Designing a minibinder against a NUDIX domain protein from Rhodobacterales

Target sequence: MNNSEDKAHRQQQAAALCLKHRKGKLSVLMITSRKTKRWILPKGWLEEDKTEAEVALMEAWEEAGVIADPTSPALIGSYHYVKRLRGAQEVPLEVNVYRIAPCTLAKRYPEKKQRQRKWVSLKKAAKMVDEQSLKRLLLAQIESDEGNAGN

Starting binder: QEDYEDADEEAEIEALREAFREFMKRMAERAESGGDGPSPEDQEETLREYQEFRKARFERRRRRARREEGEEEEEQ

Structure prediction before any mutation:
Amino acid sequence: MNNSEDKAHRQQQAAALCLKHRKGKLSVLMITSRKTKRWILPKGWLEEDKTEAEVALMEAWEEAGVIADPTSPALIGSYHYVKRLRGAQEVPLEVNVYRIAPCTLAKRYPEKKQRQRKWVSLKKAAKMVDEQSLKRLLLAQIESDEGNAGN
Amino acid sequence: QEDYEDADEEAEIEALREAFREFMKRMAERAESGGDGPSPEDQEETLREYQEFRKARFERRRRRARREEGEEEEEQ
Repeated sequence: MNNSEDKAHRQQQAAALCLKHRKGKLSVLMITSRKTKRWILPKGWLEEDKTEAEVALMEAWEEAGVIADPTSPALIGSYHYVKRLRGAQEVPLEVNVYRIAPCTLAKRYPEKKQRQRKWVSLKKAAKMVDEQSLKRLLLAQIESDEGNAGN
Repeated sequence: QEDYEDADEEAEIEALREAFREFMKRMAERAESGGDGPSPEDQEETLREYQEFRKARFERRRRRARREEGEEEEEQ
């Protein structure tokens, strides 16, 4: 019988924090989840045929139509949440977050009909998500913005 | 038998990684050339190319015969 901890590595995810400047302010791309329609980052399960960064970028393409140089994703942190599995079992998941910038959006992409996408300010994005660790990660991007309005 | 399939799978995994990198690199180059993003023709080509990549990935997964269910559970 396999150890549930070995299966927990397969329950680890990578997410994409896709950024752009919009009217002088830094914005992040948010999408809706398929079932609950909550606003989340594009994300997906780790796979054997990809690094974490590649998972983040592929999910950003599939779920949101993001196009970026495949070498551009950079790990900026992680967040965690608890996922309820079959049988009411709850499993903690860790999501490694990769910043993706610069990027552009395609008008047609695999999950266009299943999800909404929108650019929102980082401050608003932090209010839209439930996870405290994700809120902190989003807000930290405001401080690291090299194009701060004070320029 | 399974050892042989493991070696073939390692090579296939690397080929799929390279295919994805090449696909995304071409998409990024098209977007830069078009200025404000891919043209409609580039978007059609991009989606077609991605469908071929997904088909190859799907066939690999079928041959592996994944055993765990529930891997597709989405967040709520």

All structures here were computed, and every statement about binding rests on a prediction rather than a measurement.

Step 1. Changing the binder's glutamine 76 to phenylalanine was predicted to make no real difference to binding. This was the last residue of the chain, in a loop. The binder had no reliable placement on the target with either side chain, and the starting design remained the current lead.

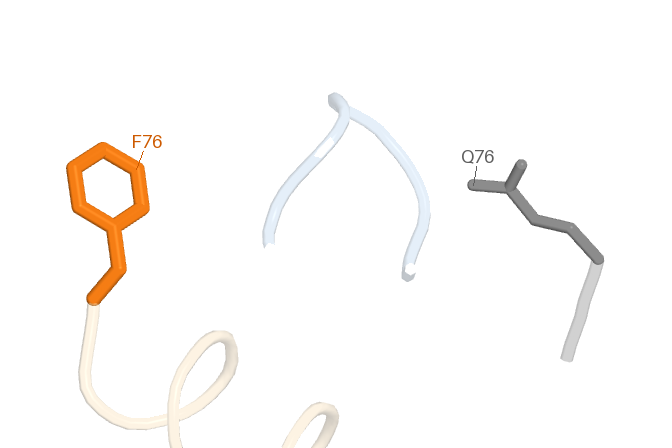
Glutamine 76 to phenylalanine, with no target residue close enough to draw; close-ups show the old side chain in gray, the new one in orange and target residues in blue. Dashes in these pictures mark polar contacts in a single prediction; the text counts only contacts that most of the models share.

Step 2. Glutamine 43 to tryptophan and arginine 57 to asparagine, both in helix 2, were together predicted to weaken binding. The binder still had no dependable position, so no contacts could explain the decline. Both substitutions were dropped.

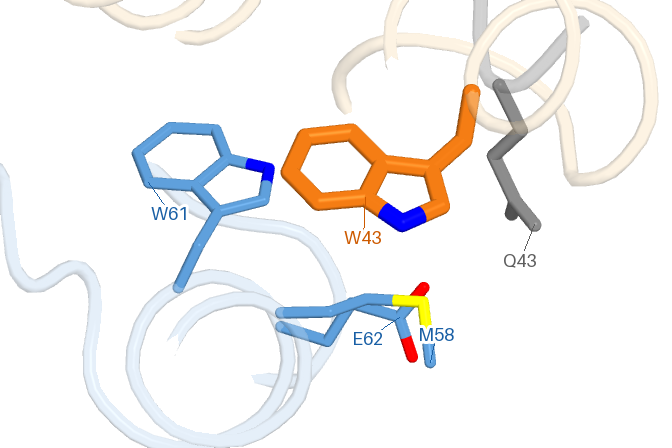
Glutamine 43 to tryptophan, with target Met58, Trp61 and Glu62.

Step 3. Methionine 24 to phenylalanine, in helix 1, was predicted to strengthen binding. The binder now took up a defined position, with Phe24 resting against target Leu57, Met58, Trp61 and Pro70. A broad, rigid ring probably filled this hydrophobic patch better than flexible methionine. This became the current lead.

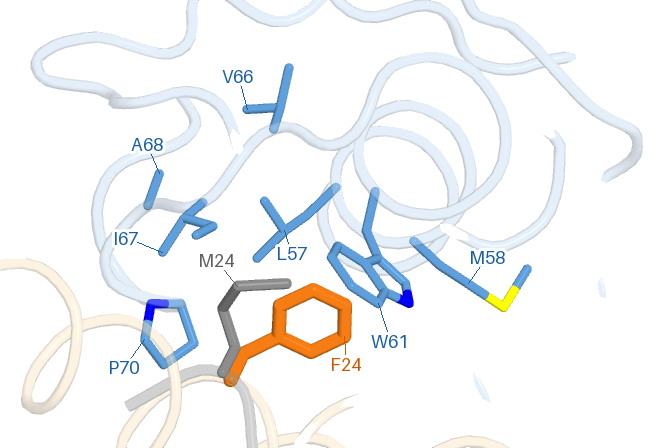
Methionine 24 to phenylalanine, with target Leu57, Met58, Trp61 and Pro70.

Step 4. Next door, phenylalanine 23 to asparagine was predicted to impair binding severely. Phe23 had lain against target Trp61, and without it the binder's placement became uncertain. A small polar amide was presumably a poor partner for the tryptophan ring, and Phe23 stayed.

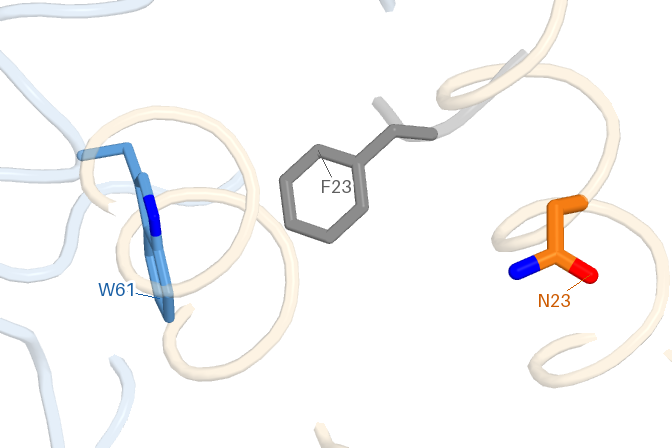
Phenylalanine 23 to asparagine, with target Trp61.

Step 5. Combining lysine 25 to arginine with tyrosine 50 to phenylalanine was predicted to be very harmful. In helix 1, Lys25 had touched target Pro70. In helix 2, Tyr50 had nestled against target Trp61, Glu62 and Pro110 and hydrogen-bonded to Glu62. The variant could not be placed reliably and was discarded, though this step alone could not assign the blame.

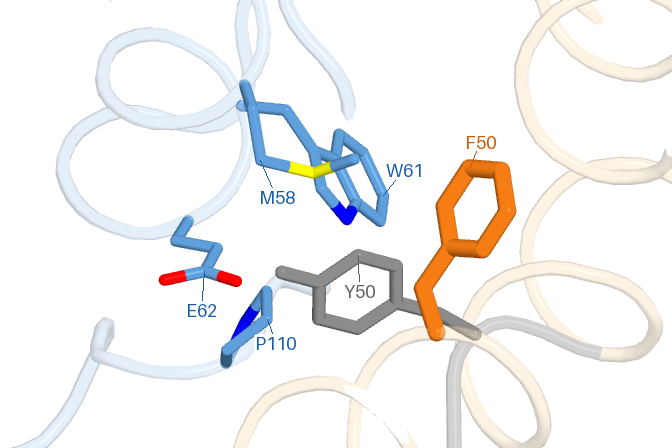
Tyrosine 50 to phenylalanine, with target Met58, Trp61, Glu62 and Pro110.

Step 6. On its own, tyrosine 50 to phenylalanine was predicted to weaken binding sharply. The ring remained, but the hydroxyl that bonded to target Glu62 was gone, and so was the defined binding position. This version of the interface apparently depended on that hydrogen bond. The current lead kept its tyrosine.

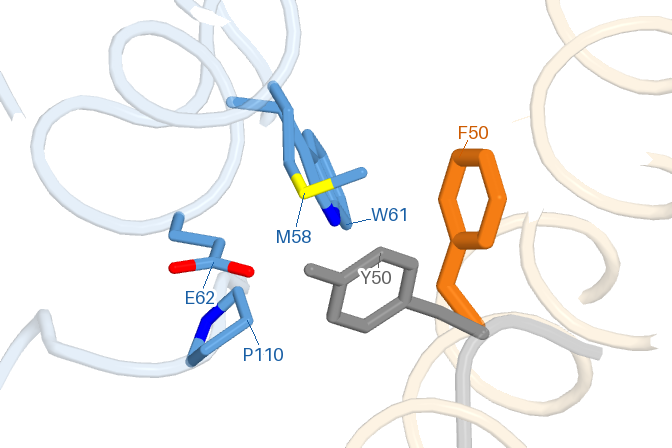
Tyrosine 50 to phenylalanine as a single substitution, with target Met58, Trp61, Glu62 and Pro110.

Step 7. Glutamine 43 to lysine was predicted to impair binding greatly. Gln43 had hydrogen-bonded to the backbone of target Lys107 and Arg108, whereas the lysine variant found no settled position. Lysine cannot accept a hydrogen bond as an amide can, and it probably also met repulsion from this positively charged loop. It was not kept.

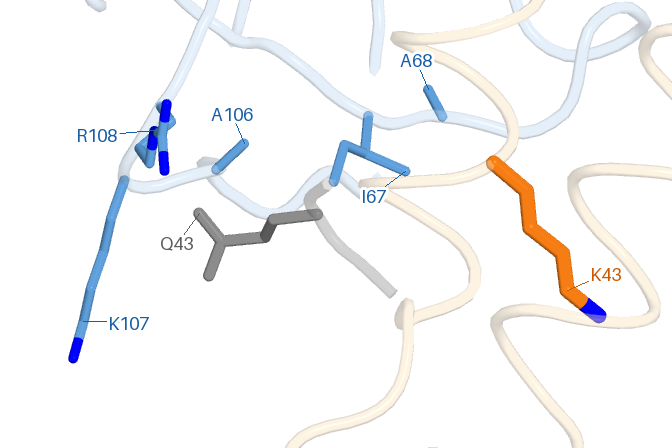
Glutamine 43 to lysine, with target Ala106, Lys107 and Arg108.

Step 8. Replacing the neighboring helix 2 residue, glutamate 44 to phenylalanine, was predicted to be highly harmful. Glu44 had formed a salt bridge with target Arg108, and the variant had no trustworthy placement. An uncharged, bulky ring seemed ill-suited to this polar spot, so Glu44 was retained.

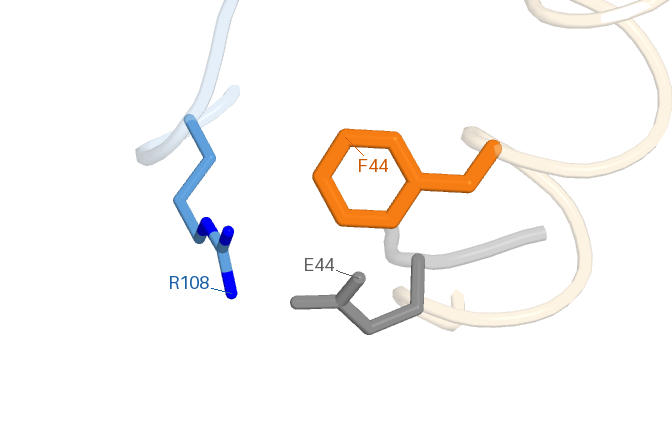
Glutamate 44 to phenylalanine, with target Arg108.

Step 9. Phenylalanine 20 to tryptophan, paired with glutamate 44 to asparagine, was predicted to weaken binding. Phe20, in helix 1, had leaned on target Lys50, Glu54 and Met58. The larger ring may have crowded them, while neutral asparagine could not keep the salt bridge to target Arg108. Either could have caused the loss of a defined position, and neither was adopted.

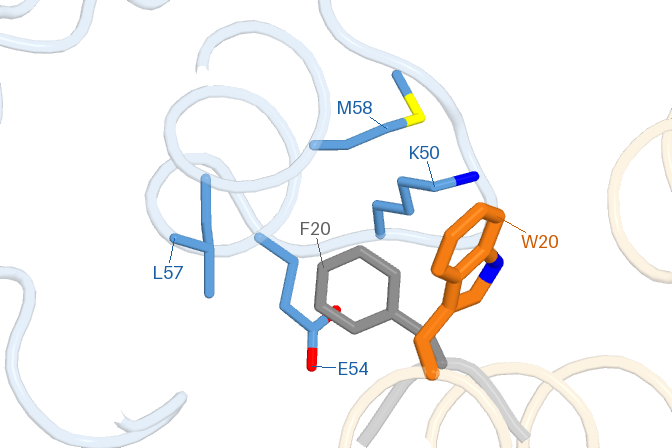
Phenylalanine 20 to tryptophan, with target Lys50, Glu54, Leu57 and Met58.

Step 10. Arginine 57 to serine was predicted to impair binding heavily. Arg57 had made salt bridges with target Glu47 and Glu62 and lain along Met58, though it also sat near the like-charged Lys50. Short, uncharged serine probably offered nothing to replace those interactions. The binder's position became unclear, and the current lead stood.

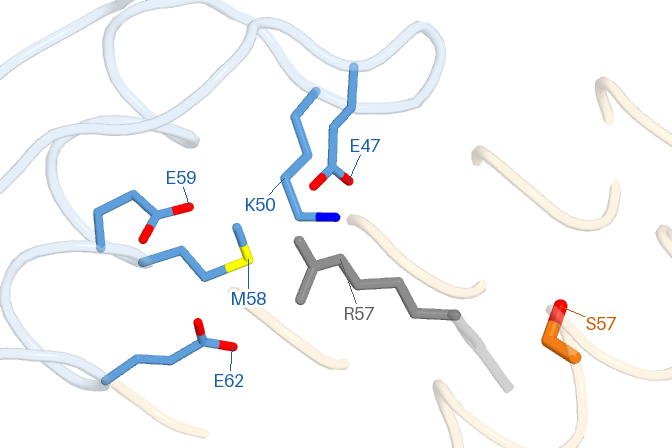
Arginine 57 to serine, with target Glu47, Lys50, Met58 and Glu62.

Step 11. Glutamine 43 to arginine was predicted to weaken binding drastically and was rejected. As with lysine, the reliable placement disappeared, and with it the backbone hydrogen bonding to target Lys107 and Arg108. This reinforced the inference that the basic loop disfavored a positive charge here.

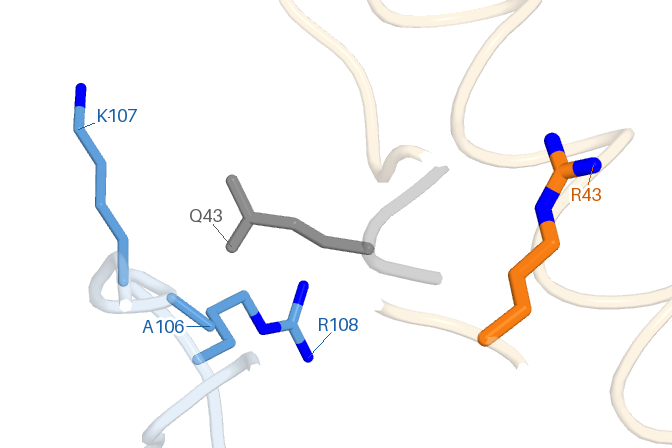
Glutamine 43 to arginine, with target Ala106, Lys107 and Arg108.

Step 12. Phenylalanine 20 to leucine, glutamine 43 to glutamate and arginine 54 to lysine were jointly predicted to strengthen binding greatly, giving a new current lead. Leu20 kept contact with target Lys50 and Glu54 but not Met58. Glu43 settled against target Ala106 and Lys107 and hydrogen-bonded to the Lys107 backbone, where a negative charge plausibly suited the loop. Position 54, in helix 2, had no consistent partner before or after. The binder also shifted: its Phe23 and Tyr50 gained target Met58, its Phe24 traded target Trp61 for Glu54, and its Arg57 lost the salt bridge to target Glu62. No single substitution could be credited.

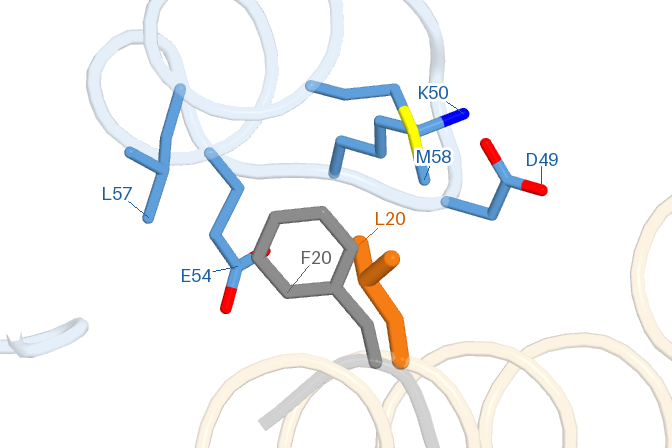
Phenylalanine 20 to leucine, with target Lys50, Glu54, Leu57 and Met58.

Step 13. Aspartate 36 to glycine together with arginine 60 to phenylalanine was predicted to improve binding, and both were carried forward. Position 36, in the loop between the helices, made no lasting target contact in either form. In helix 2, Arg60 had formed a salt bridge with target Glu48, which Phe60 only grazed, and binder Ile13 lost its contact with Glu48 too. The contacts did not explain the gain.

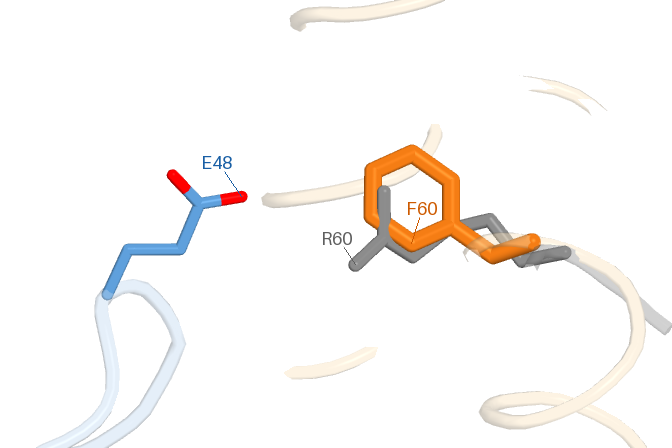
Arginine 60 to phenylalanine, with target Glu48.

Step 14. Arginine 21 to alanine, glycine 37 to aspartate and arginine 57 to glutamate were predicted to be harmless as a set, but no improvement. Ala21, in helix 1, gave up a faint contact with target Glu54, and Asp37, in the loop, found no regular partner. Arg57 had formed salt bridges with target Glu47 and Asp49; Glu57 faced those like charges but paired with target Lys50. Binder Arg61 took over the bridges to Glu47 and Asp49, which may have cushioned the charge reversal. Binder Phe23 lost target Met58, and the current lead was unchanged.

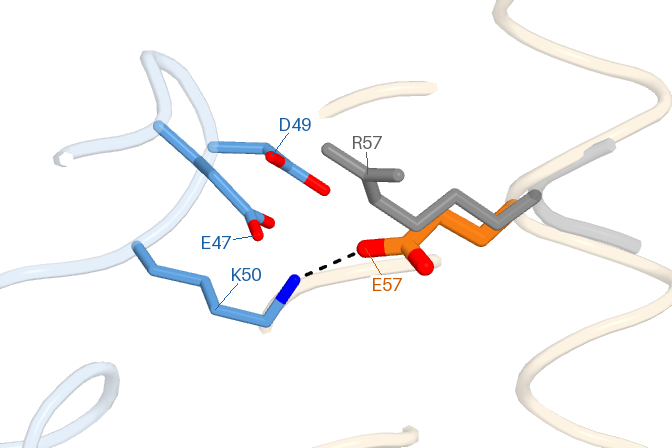
Arginine 57 to glutamate, with target Glu47, Asp49 and Lys50.

Step 15. Glycine 37 to aspartate, tyrosine 50 to phenylalanine and arginine 57 to glutamate were predicted to leave binding about the same. Phe50 kept the tyrosine's contacts with target Met58, Trp61, Glu62 and Pro110, minus the hydrogen bond. New salt bridges joined binder Asp37 to target Lys107, Glu57 to target Lys50, Arg17 to target Glu54 and Arg61 to target Glu47, while binder Leu20, Phe23 and Phe24 each lost some packing. Unlike in step 6, the hydroxyl was dispensable, perhaps thanks to the new bridges or the improved lead. The set was not adopted.

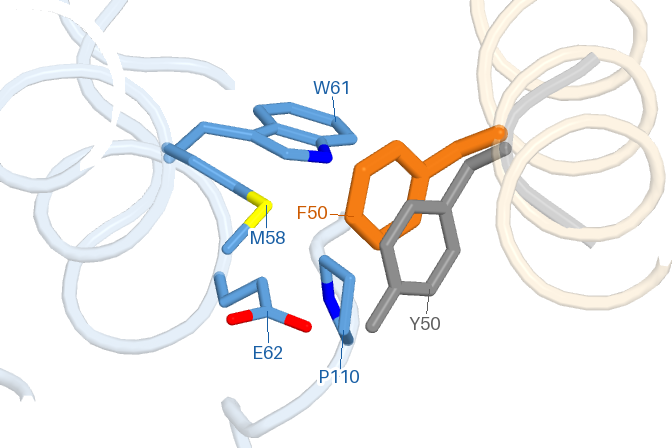
Tyrosine 50 to phenylalanine, with target Met58, Trp61, Glu62 and Pro110.

Step 16. Tyrosine 50 to histidine was predicted to be harmless. His50 touched the same target residues and preserved the hydrogen bond to Glu62, suggesting that another ring with a hydrogen-bond donor could do the job. With nothing gained, Tyr50 stayed.

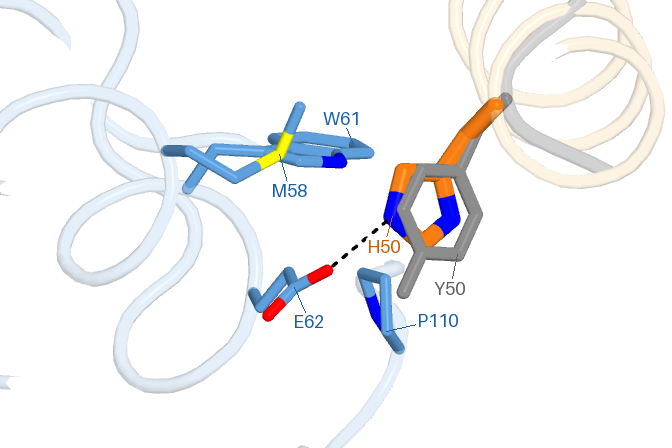
Tyrosine 50 to histidine, with target Met58, Trp61, Glu62 and Pro110.

Step 17. Glutamate 43 to leucine was predicted to impair binding severely. Glu43 had rested against target Ala106 and Lys107 and bonded to the Lys107 backbone, while the leucine variant had no dependable position. Leucine is similar in size but nonpolar, so the site probably needed a hydrogen-bond acceptor as well as the absence of positive charge. Glu43 was retained.

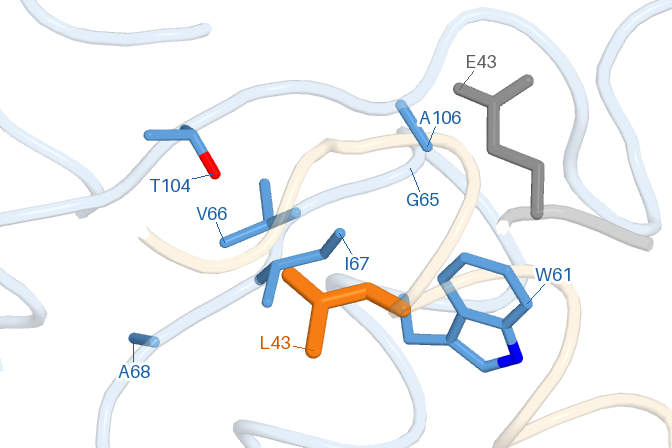
Glutamate 43 to leucine, with target Trp61, Ile67, Ala68 and Ala106.

Step 18. Arginine 21 to alanine, glutamate 44 to phenylalanine and tyrosine 50 to phenylalanine were together predicted to be very harmful, and were discarded. Arg21 and Glu44 had only brushed target Glu54 and Arg108, respectively, while Tyr50 had hydrogen-bonded to target Glu62. The variant could not be placed reliably. Both phenylalanine substitutions had been predicted to be harmful alone in an earlier lead, making them plausible suspects, but neither was isolated here.

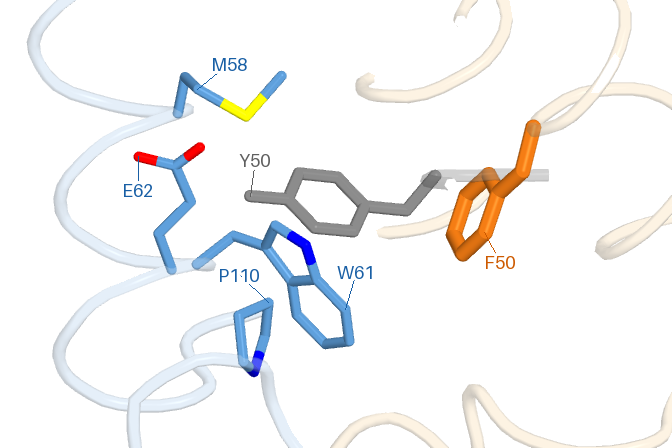
Tyrosine 50 to phenylalanine, with target Met58, Trp61, Glu62 and Pro110.

The best design overall came from step 13 and was predicted to bind far better than the start, with a confidently modelled interface. It carried Leu20, Phe24, Gly36, Glu43, Lys54 and Phe60.

Final binder: QEDYEDADEEAEIEALREALREFFKRMAERAESGGGGPSPEDEEETLREYQEFKKARFEFRRRRARREEGEEEEEQ

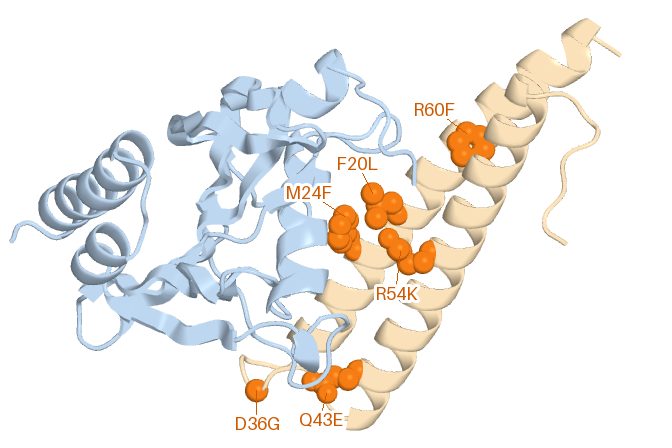
The final complex, with the target in pale blue, the binder in pale orange and the side chains that differ from the start as orange spheres.

For this target, the predictions favored a hydrophobic core over its Leu57, Met58, Trp61 and Pro70. Binder Phe23 and Phe24 were central, flanked by Leu20 and supported by Met27, Leu47 and Phe53. Binder position 50 did most reliably with a ring able to hydrogen-bond to target Glu62, either tyrosine or histidine. Position 43 favored an acceptor, glutamate or glutamine, for the backbone around target Lys107, with glutamate best left at 44. Facing the target's acidic Glu47, Glu48 and Asp49, binder Arg57 and Arg64 supplied positive charge, although Arg60 was expendable and Glu57 was tolerated in variants where binder Arg61 stepped in.

The predictions argued against asparagine at binder position 23, lysine, arginine or leucine at 43, phenylalanine at 44 and serine at 57. Removing the hydrogen-bond donor at 50 was risky, and was tolerated only alongside Asp37 and Glu57 in the improved lead.